# Changing a minibinder against an antibiotic biosynthesis monooxygenase

The target was an antibiotic biosynthesis monooxygenase from an Acidimicrobiia bacterium, possibly one domain of the full protein.

Target sequence: MSDTNGNEVLSVVAWVRAEPGAEDTVRETLAGFVAPTLKEEGCVDYQLHGVNDDPGLFYFVEYWRSEEDLERHIASPHIRDGSDAVTHLILEHGEMRMTQIA

Its site centred on the strand from L91 to R97, with W15 on another strand, E19 and I90 in loops, and E67, E71, T87 and H88 in helices. The binder had 81 residues.

Starting binder: MLTEEQIEKIKAAIRESLRNLGYKDVEVEFEPDDEDIEFRVVADGQEARAVAVVKEHGDNTYAYAWYEINGIRVFYRAKLN

Modelled complex:
């Protein structure tokens, strides 16, 4: 249900699969996103998770004040530069944007 | 300019990516556009478009395919050389 309520938190689940052998480099780069992202005004929470028994698969669990704040984050230099530095080591990444309903 | 072999590598990567999401019957057709490397995708009867960009890193050439299906946005890499 699309809603114009400006108080709704945008939820994001995103994943990143590293090329075999690049797991530590990808992990370090992704982990470096966390502290600067938490300082962004629109960031409600931003977590990086490893997947048990799958060292090359990482998940972000994110909460944003609005979609505009998420887009600002994606366009930010720290994300853009960090992503560019590691993209050749990533086999796949994707995201799902969700609205919390309970 | 993409060769036929490179096009087939990108198609295979898109198929593999969609199968990793759980789609079983995946068809990918190259549909060149004036400006874009584009593909028509049918995954379990659902249509999507995939766009690829080519990037070089060292001696390697990669295609990154982008698509969106059922609200999920995915980028997937294919090695072209």
């Amino acid at each position: 249900m699309s809603d114009t309520n400006g108080n709704e938190v945008l939820s994001v689940v995103a994943w990143v699969r590293a090329e075999p052998g690049a797991e530590d480099t990808v992990r370090e780069t992704l982990a470096g996103f966390v502290a600067p992202t938490l300082k962004e005004e629109g960031c409600v929470d931003y977590q990086l998770h490893g997947v048990n028994d799958d060292p090359g698969l990482f998940y972000f669990v994110e909460y944003w004040r609005s979609e505009e704040d998420l887009e600002r984050h994606i366009a930010s230099p720290h994300i853009r530069d960090g992503s560019d530095a590691v993209t050749h080591l990533i086999l796949e990444h994707g995201e799902m944007r969700m609205t919390q309903i309970a | 300019m993409l060769t036929e072999e490179q096009i087939e590598k990108i198609k295979a990567a898109i198929r593999e990516s969609l199968r990793n999401l759980g789609y079983k019957d995946v068809e990918v057709e190259f549909e060149p556009d004036d400006e874009d490397i584009e593909f028509r995708v049918v995954a379990d009867g659902q249509e999507a478009r995939a766009v690829a960009v080519v990037k070089e890193h060292g001696d390697n050439t990669y295609a990154y395919a982008w698509y969106e299906i059922n609200g999920i946005r995915v980028f997937y890499r294919a090695k072209l050389n």

Binder strand 5, including residues 72 to 77, paired with the target's strand through backbone hydrogen bonds. Each round changed the template, meaning the best design so far, and was compared with it. All structures and effects came from computational prediction; no binding was measured.

## Round 1: H57->L and Y64->S

With H57->L and Y64->S, the modelled interaction got weaker. Binder H57, on strand 3, had rested against target H88, while Y64, on strand 4, had grazed target T87 and H88. Both rings were removed, and the variant could not be placed reliably, so neither change could be blamed alone.

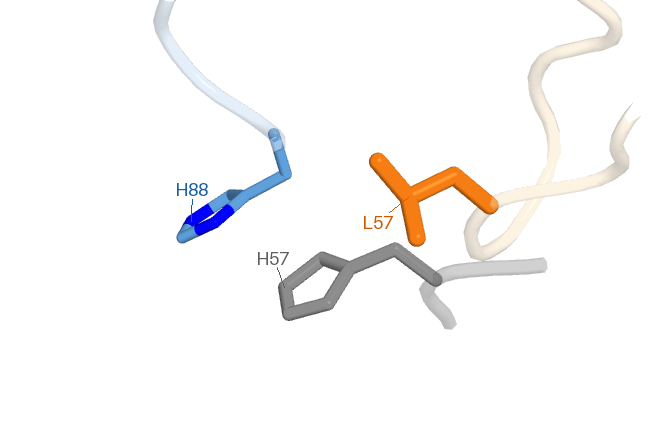
H57->L near target H88, with the old side chain gray, the new one orange and target residues blue. Only one of the repeated predictions is pictured each time, with dashes for its possible hydrogen bonds; the discussion ignores those that don't recur across predictions.

## Round 2: R73->Q and R77->P

R73->Q and R77->P together made predicted affinity fall sharply. These strand 5 arginines had formed salt bridges with target E95 and E19, respectively. Both charges disappeared, and proline lacks the backbone NH used in strand pairing. No dependable binding arrangement emerged.

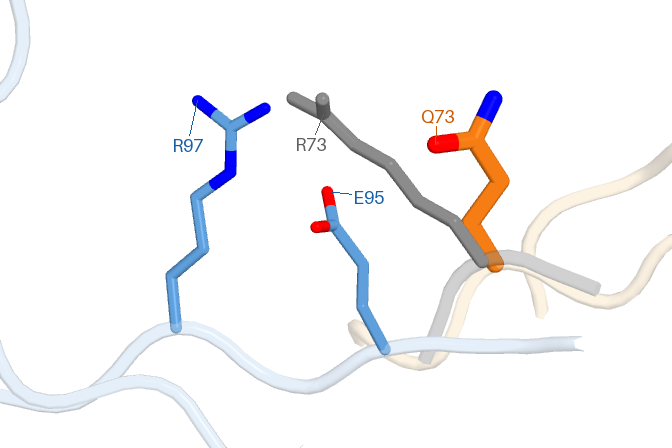
R73->Q near target E95 and R97, with the variant laid onto the template's pose.

## Round 3: V74->N

After V74->N, predicted affinity fell. The strand 5 valine had nestled against target W15 and E92. The variant's placement was uncertain, but polar asparagine probably suited the tryptophan's hydrophobic surface less well, and it also favors strands less than valine does.

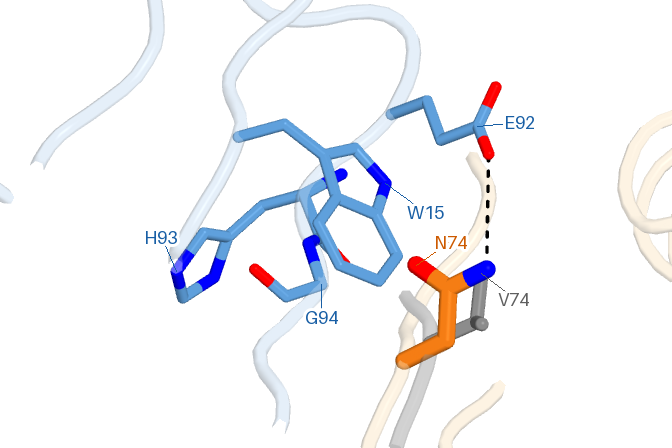
V74->N beside target W15, E92, H93 and G94.

## Round 4: R77->K

R77->K left predicted affinity about level, and the template stood. Lysine kept the salt bridge to target E19, the hydrogen bond to H88's backbone and the pairing with L91, losing only close packing against L91. Either long, positive side chain apparently served.

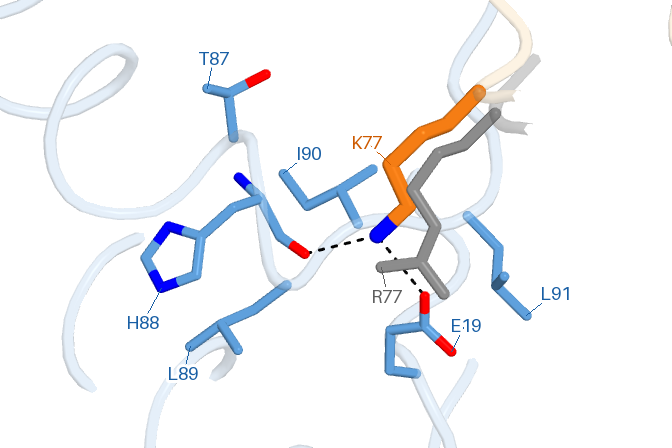
R77->K among target E19, H88, L91 and their neighbours.

## Round 5: R73->I

R73->I weakened the modelled interaction. Arginine had lain along target E95 and complemented its charge, despite the nearby positive R97. Isoleucine gave no trustworthy pose, suggesting that a short hydrophobic group was a poor partner for this charged surface.

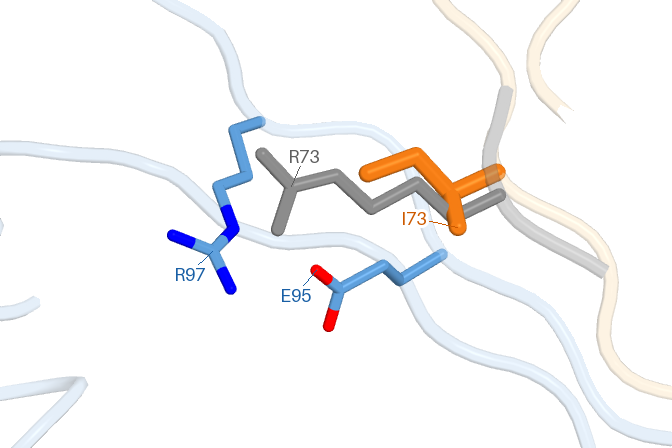
R73->I near target E95 and R97.

## Round 6: F75->Y

With F75->Y, the modelled interaction was essentially unchanged. Both residues leaned on target H93 from strand 5 and paired with its backbone. The added hydroxyl gained no contact and was not kept.

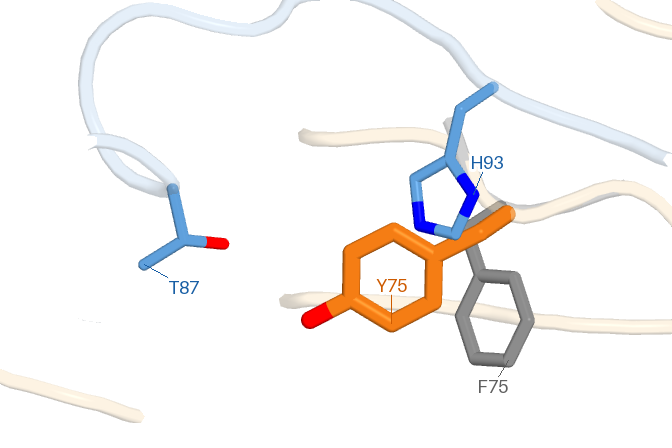
F75->Y near target T87 and H93.

## Round 7: H57->Q and R73->D

Predicted affinity under H57->Q and R73->D fell, and the complex could not be modelled with confidence. Binder position 57 lost the ring that had met target H88, while position 73 became negative, like its former partner, target E95. Repulsion was plausible, though the changes were not separated.

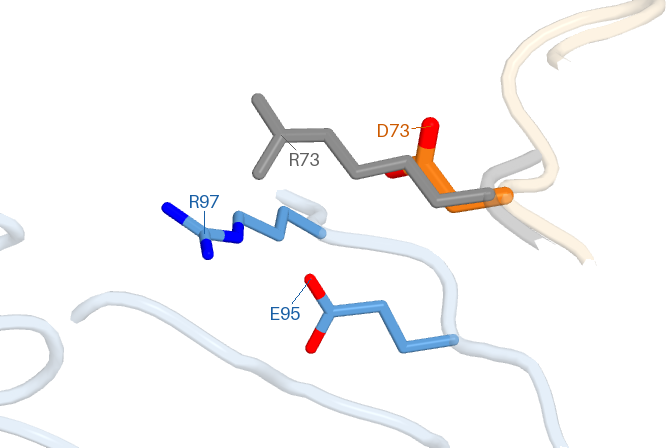
R73->D near target E95 and R97.

## Round 8: F75->H

F75->H strengthened the modelled interaction and became the template. The smaller, more polar ring kept the same packing and backbone bond with target H93, while binder S17, in helix 1, lost its hydrogen bond to target E92. These contacts did not explain the gain.

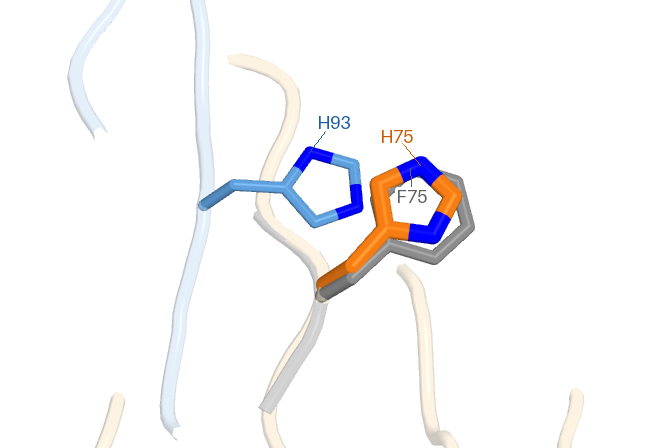
F75->H beside target H93.

## Round 9: Y76->V

On Y76->V, predicted affinity rose sharply, and the change was carried forward. The strand 5 tyrosine had pressed against target E92; valine only brushed L91 and E92, and binder S17 regained its bond to E92. Removing the bulky ring may have let the strands settle together, helped by valine's preference for strands.

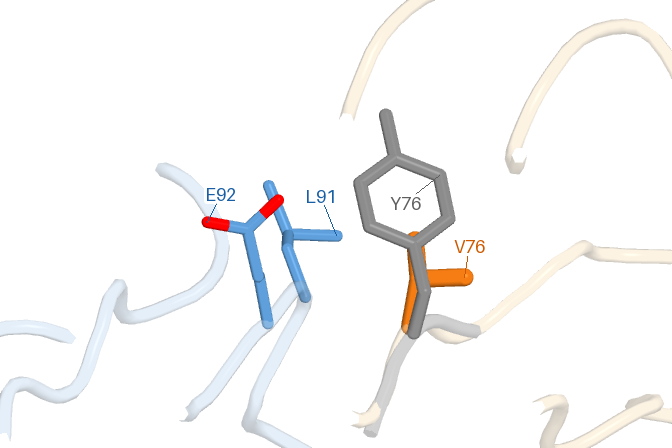
Y76->V beside target L91 and E92.

## Round 10: R77->Y

R77->Y made the modelled interaction much weaker. Tyrosine lay against target T87, I90 and H93 and hydrogen-bonded to H93, but gave up the E19 salt bridge and the bond to H88's backbone. Target E92 also lost contact with binder S17 and V74, bonding to binder N20 instead. The new contacts apparently could not replace the charged anchor.

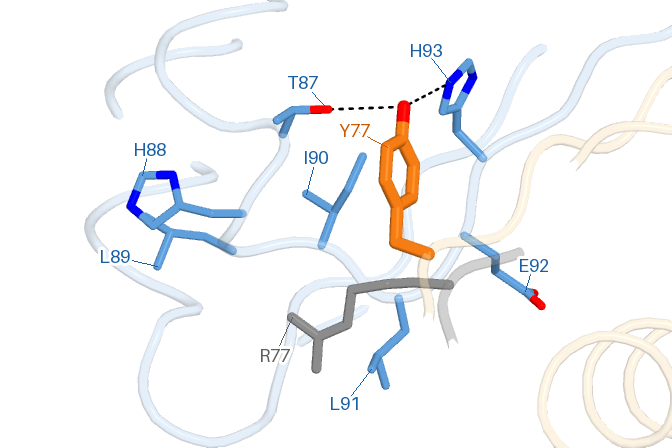
R77->Y along the target stretch from T87 to H93.

## Round 11: R73->Q and V76->D

Combining R73->Q with V76->D lowered predicted affinity steeply and left the binder's position unresolved. Glutamine removed the charge facing target E95, while aspartate put a negative charge where valine had skimmed target L91 and E92. Either could have hurt on this acidic strand.

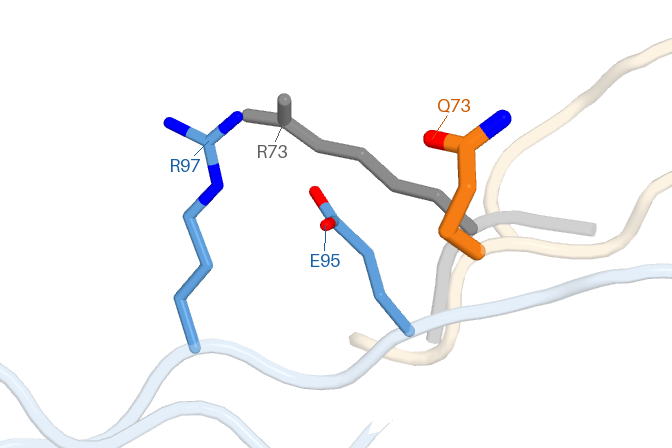
R73->Q near target E95 and R97, with the variant laid onto the template's pose.

## Round 12: W66->Y and H75->M

With W66->Y and H75->M, the modelled interaction got stronger, and both entered the template. Binder position 66, on strand 4, had no lasting target contact before or after. Flexible methionine preserved histidine's packing and backbone bond with target H93. The contacts revealed neither the cause nor which change mattered.

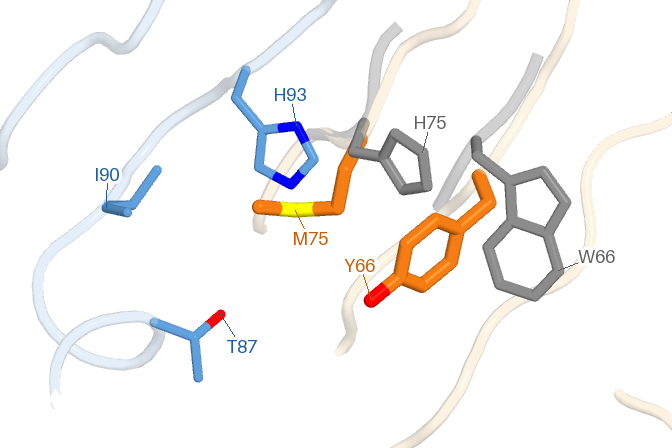
H75->M and W66->Y, with target T87, I90 and H93.

## Round 13: L21->E and G71->N

L21->E and G71->N had little net effect on predicted affinity and were dropped. In helix 1, binder position 21 traded hydrophobic contact with target W15 for a like charge near target E92, with no evident cost to the pair. Binder loop position 71 remained at the fringe of target E95, M96 and R97.

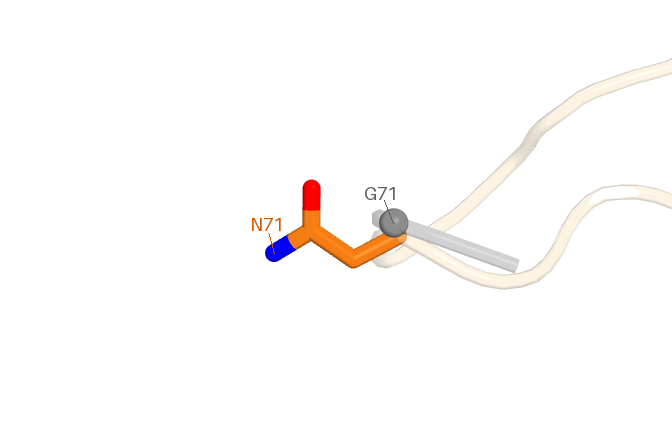
G71->N, with no target residue close enough to be drawn.

## Round 14: M75->F and V76->R

After M75->F and V76->R, predicted affinity held steady, so the template remained. Phenylalanine kept the contacts with target H93, and arginine reached target E92 to form a salt bridge. Binder Y64 exchanged packing against target T87 for a bond to its backbone. The changes may have offset each other, but a long side chain could evidently fit at position 76.

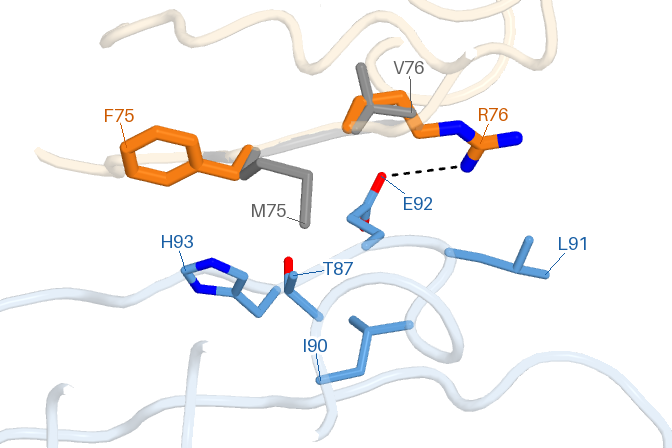
M75->F and V76->R near target T87, L91, E92 and H93.

## Round 15: Y62->R

Y62->R left the modelled interaction much as it was and was not adopted. On strand 4, tyrosine's glancing contact with target H88 became a hydrogen bond to that residue's backbone. At this edge of the site, the bond may only have replaced one with water.

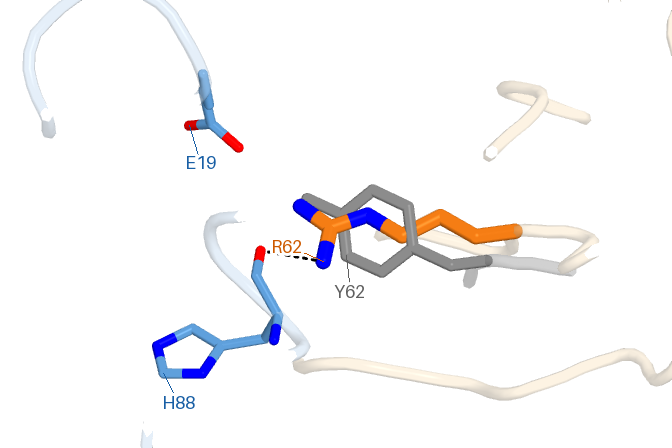
Y62->R near target E19 and H88.

## Round 16: R73->Q and R77->M

For R73->Q with R77->M, predicted affinity fell a long way. Both salt bridges vanished and the binder took a different pose. Position 73 paired with the backbone of target R97 instead of E95, and position 77 with H93 instead of L91, its methionine lying against I90 and H93. This shift suggested that the charges had helped hold the strands in register.

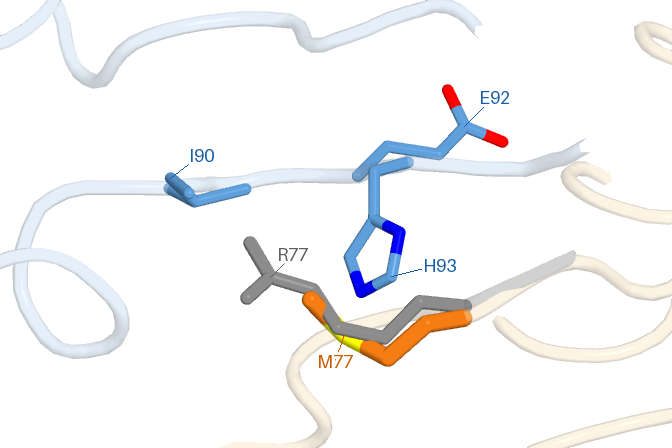
R77->M near target I90, E92 and H93, with the old binder laid onto the new pose.

## Round 17: R73->K

With R73->K, predicted affinity hardly moved, and arginine was retained. Lysine still lay along target E95 and paired with its backbone, but lost the salt bridge and the packing against target R97. A long, positive side chain seemed to matter more than that particular bridge.

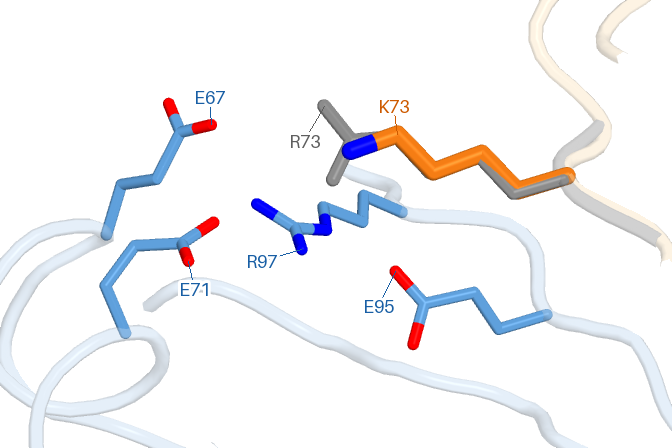
R73->K among target E67, E71, E95 and R97.

## Round 18: Y64->F and M75->I

Y64->F and M75->I gave a weaker modelled interaction and were discarded. Without its hydroxyl, binder residue 64 drew back from target T87, while branched isoleucine kept methionine's contacts with target H93. Looser packing at T87 was a possible cause, but neither change was tested alone.

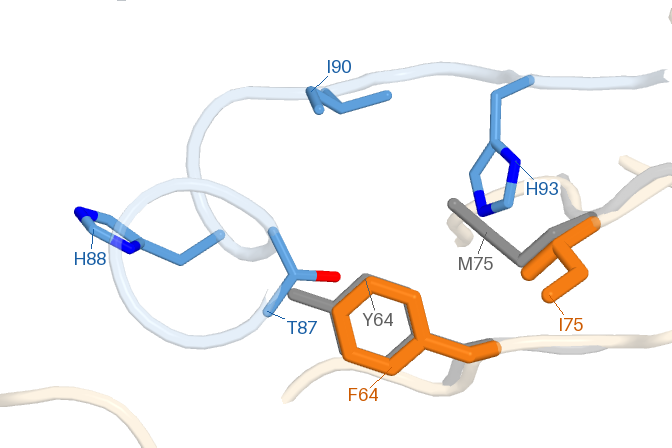
M75->I and Y64->F near target T87, H88, I90 and H93.

## Round 19: H57->Y

Following H57->Y, the modelled interaction was about as strong as before, and histidine stayed. Tyrosine still rested against target H88 but lost the hydrogen bond that histidine made to it in this template. Ring contact appeared to be enough.

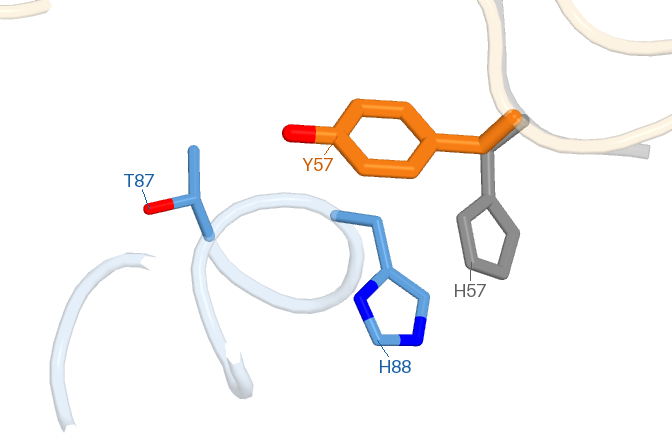
H57->Y beside target T87 and H88.

## The resulting design

The best design was the round 12 template, which differed from the start by W66->Y, F75->M and Y76->V. Its interface was confidently modelled, and its predicted affinity was far higher.

Final binder: MLTEEQIEKIKAAIRESLRNLGYKDVEVEFEPDDEDIEFRVVADGQEARAVAVVKEHGDNTYAYAYYEINGIRVMVRAKLN

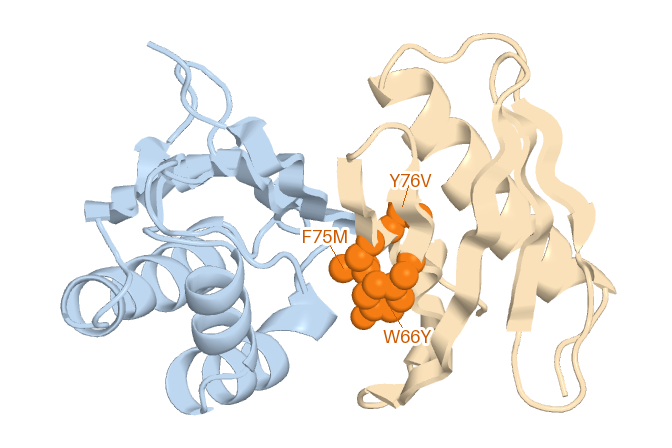
The final complex, with the target pale blue, the binder pale orange and side chains that differ from the start as orange spheres.

## What the target wanted

The predictions favored a binder strand paired with target L91, H93 and E95, with long, positive side chains at binder positions 73 and 77, facing target E95 and E19. Arginine or lysine served at either.

Hydrophobic I72 and V74 covered target W15, although I72 was never varied. At position 75, against target H93, histidine outperformed phenylalanine, and methionine did better still in company with Y66. At position 76, valine was strongly preferred to tyrosine. Outside the strand, the favored designs kept a ring at position 57 against target H88 and tyrosine at 64 beside target T87, though support for both came mainly from paired changes.

The predictions argued against removing either positive charge or putting asparagine at 74 and, less certainly, against proline or acidic residues in the pairing strand. An extra hydrogen bond or salt bridge did not guarantee higher predicted affinity.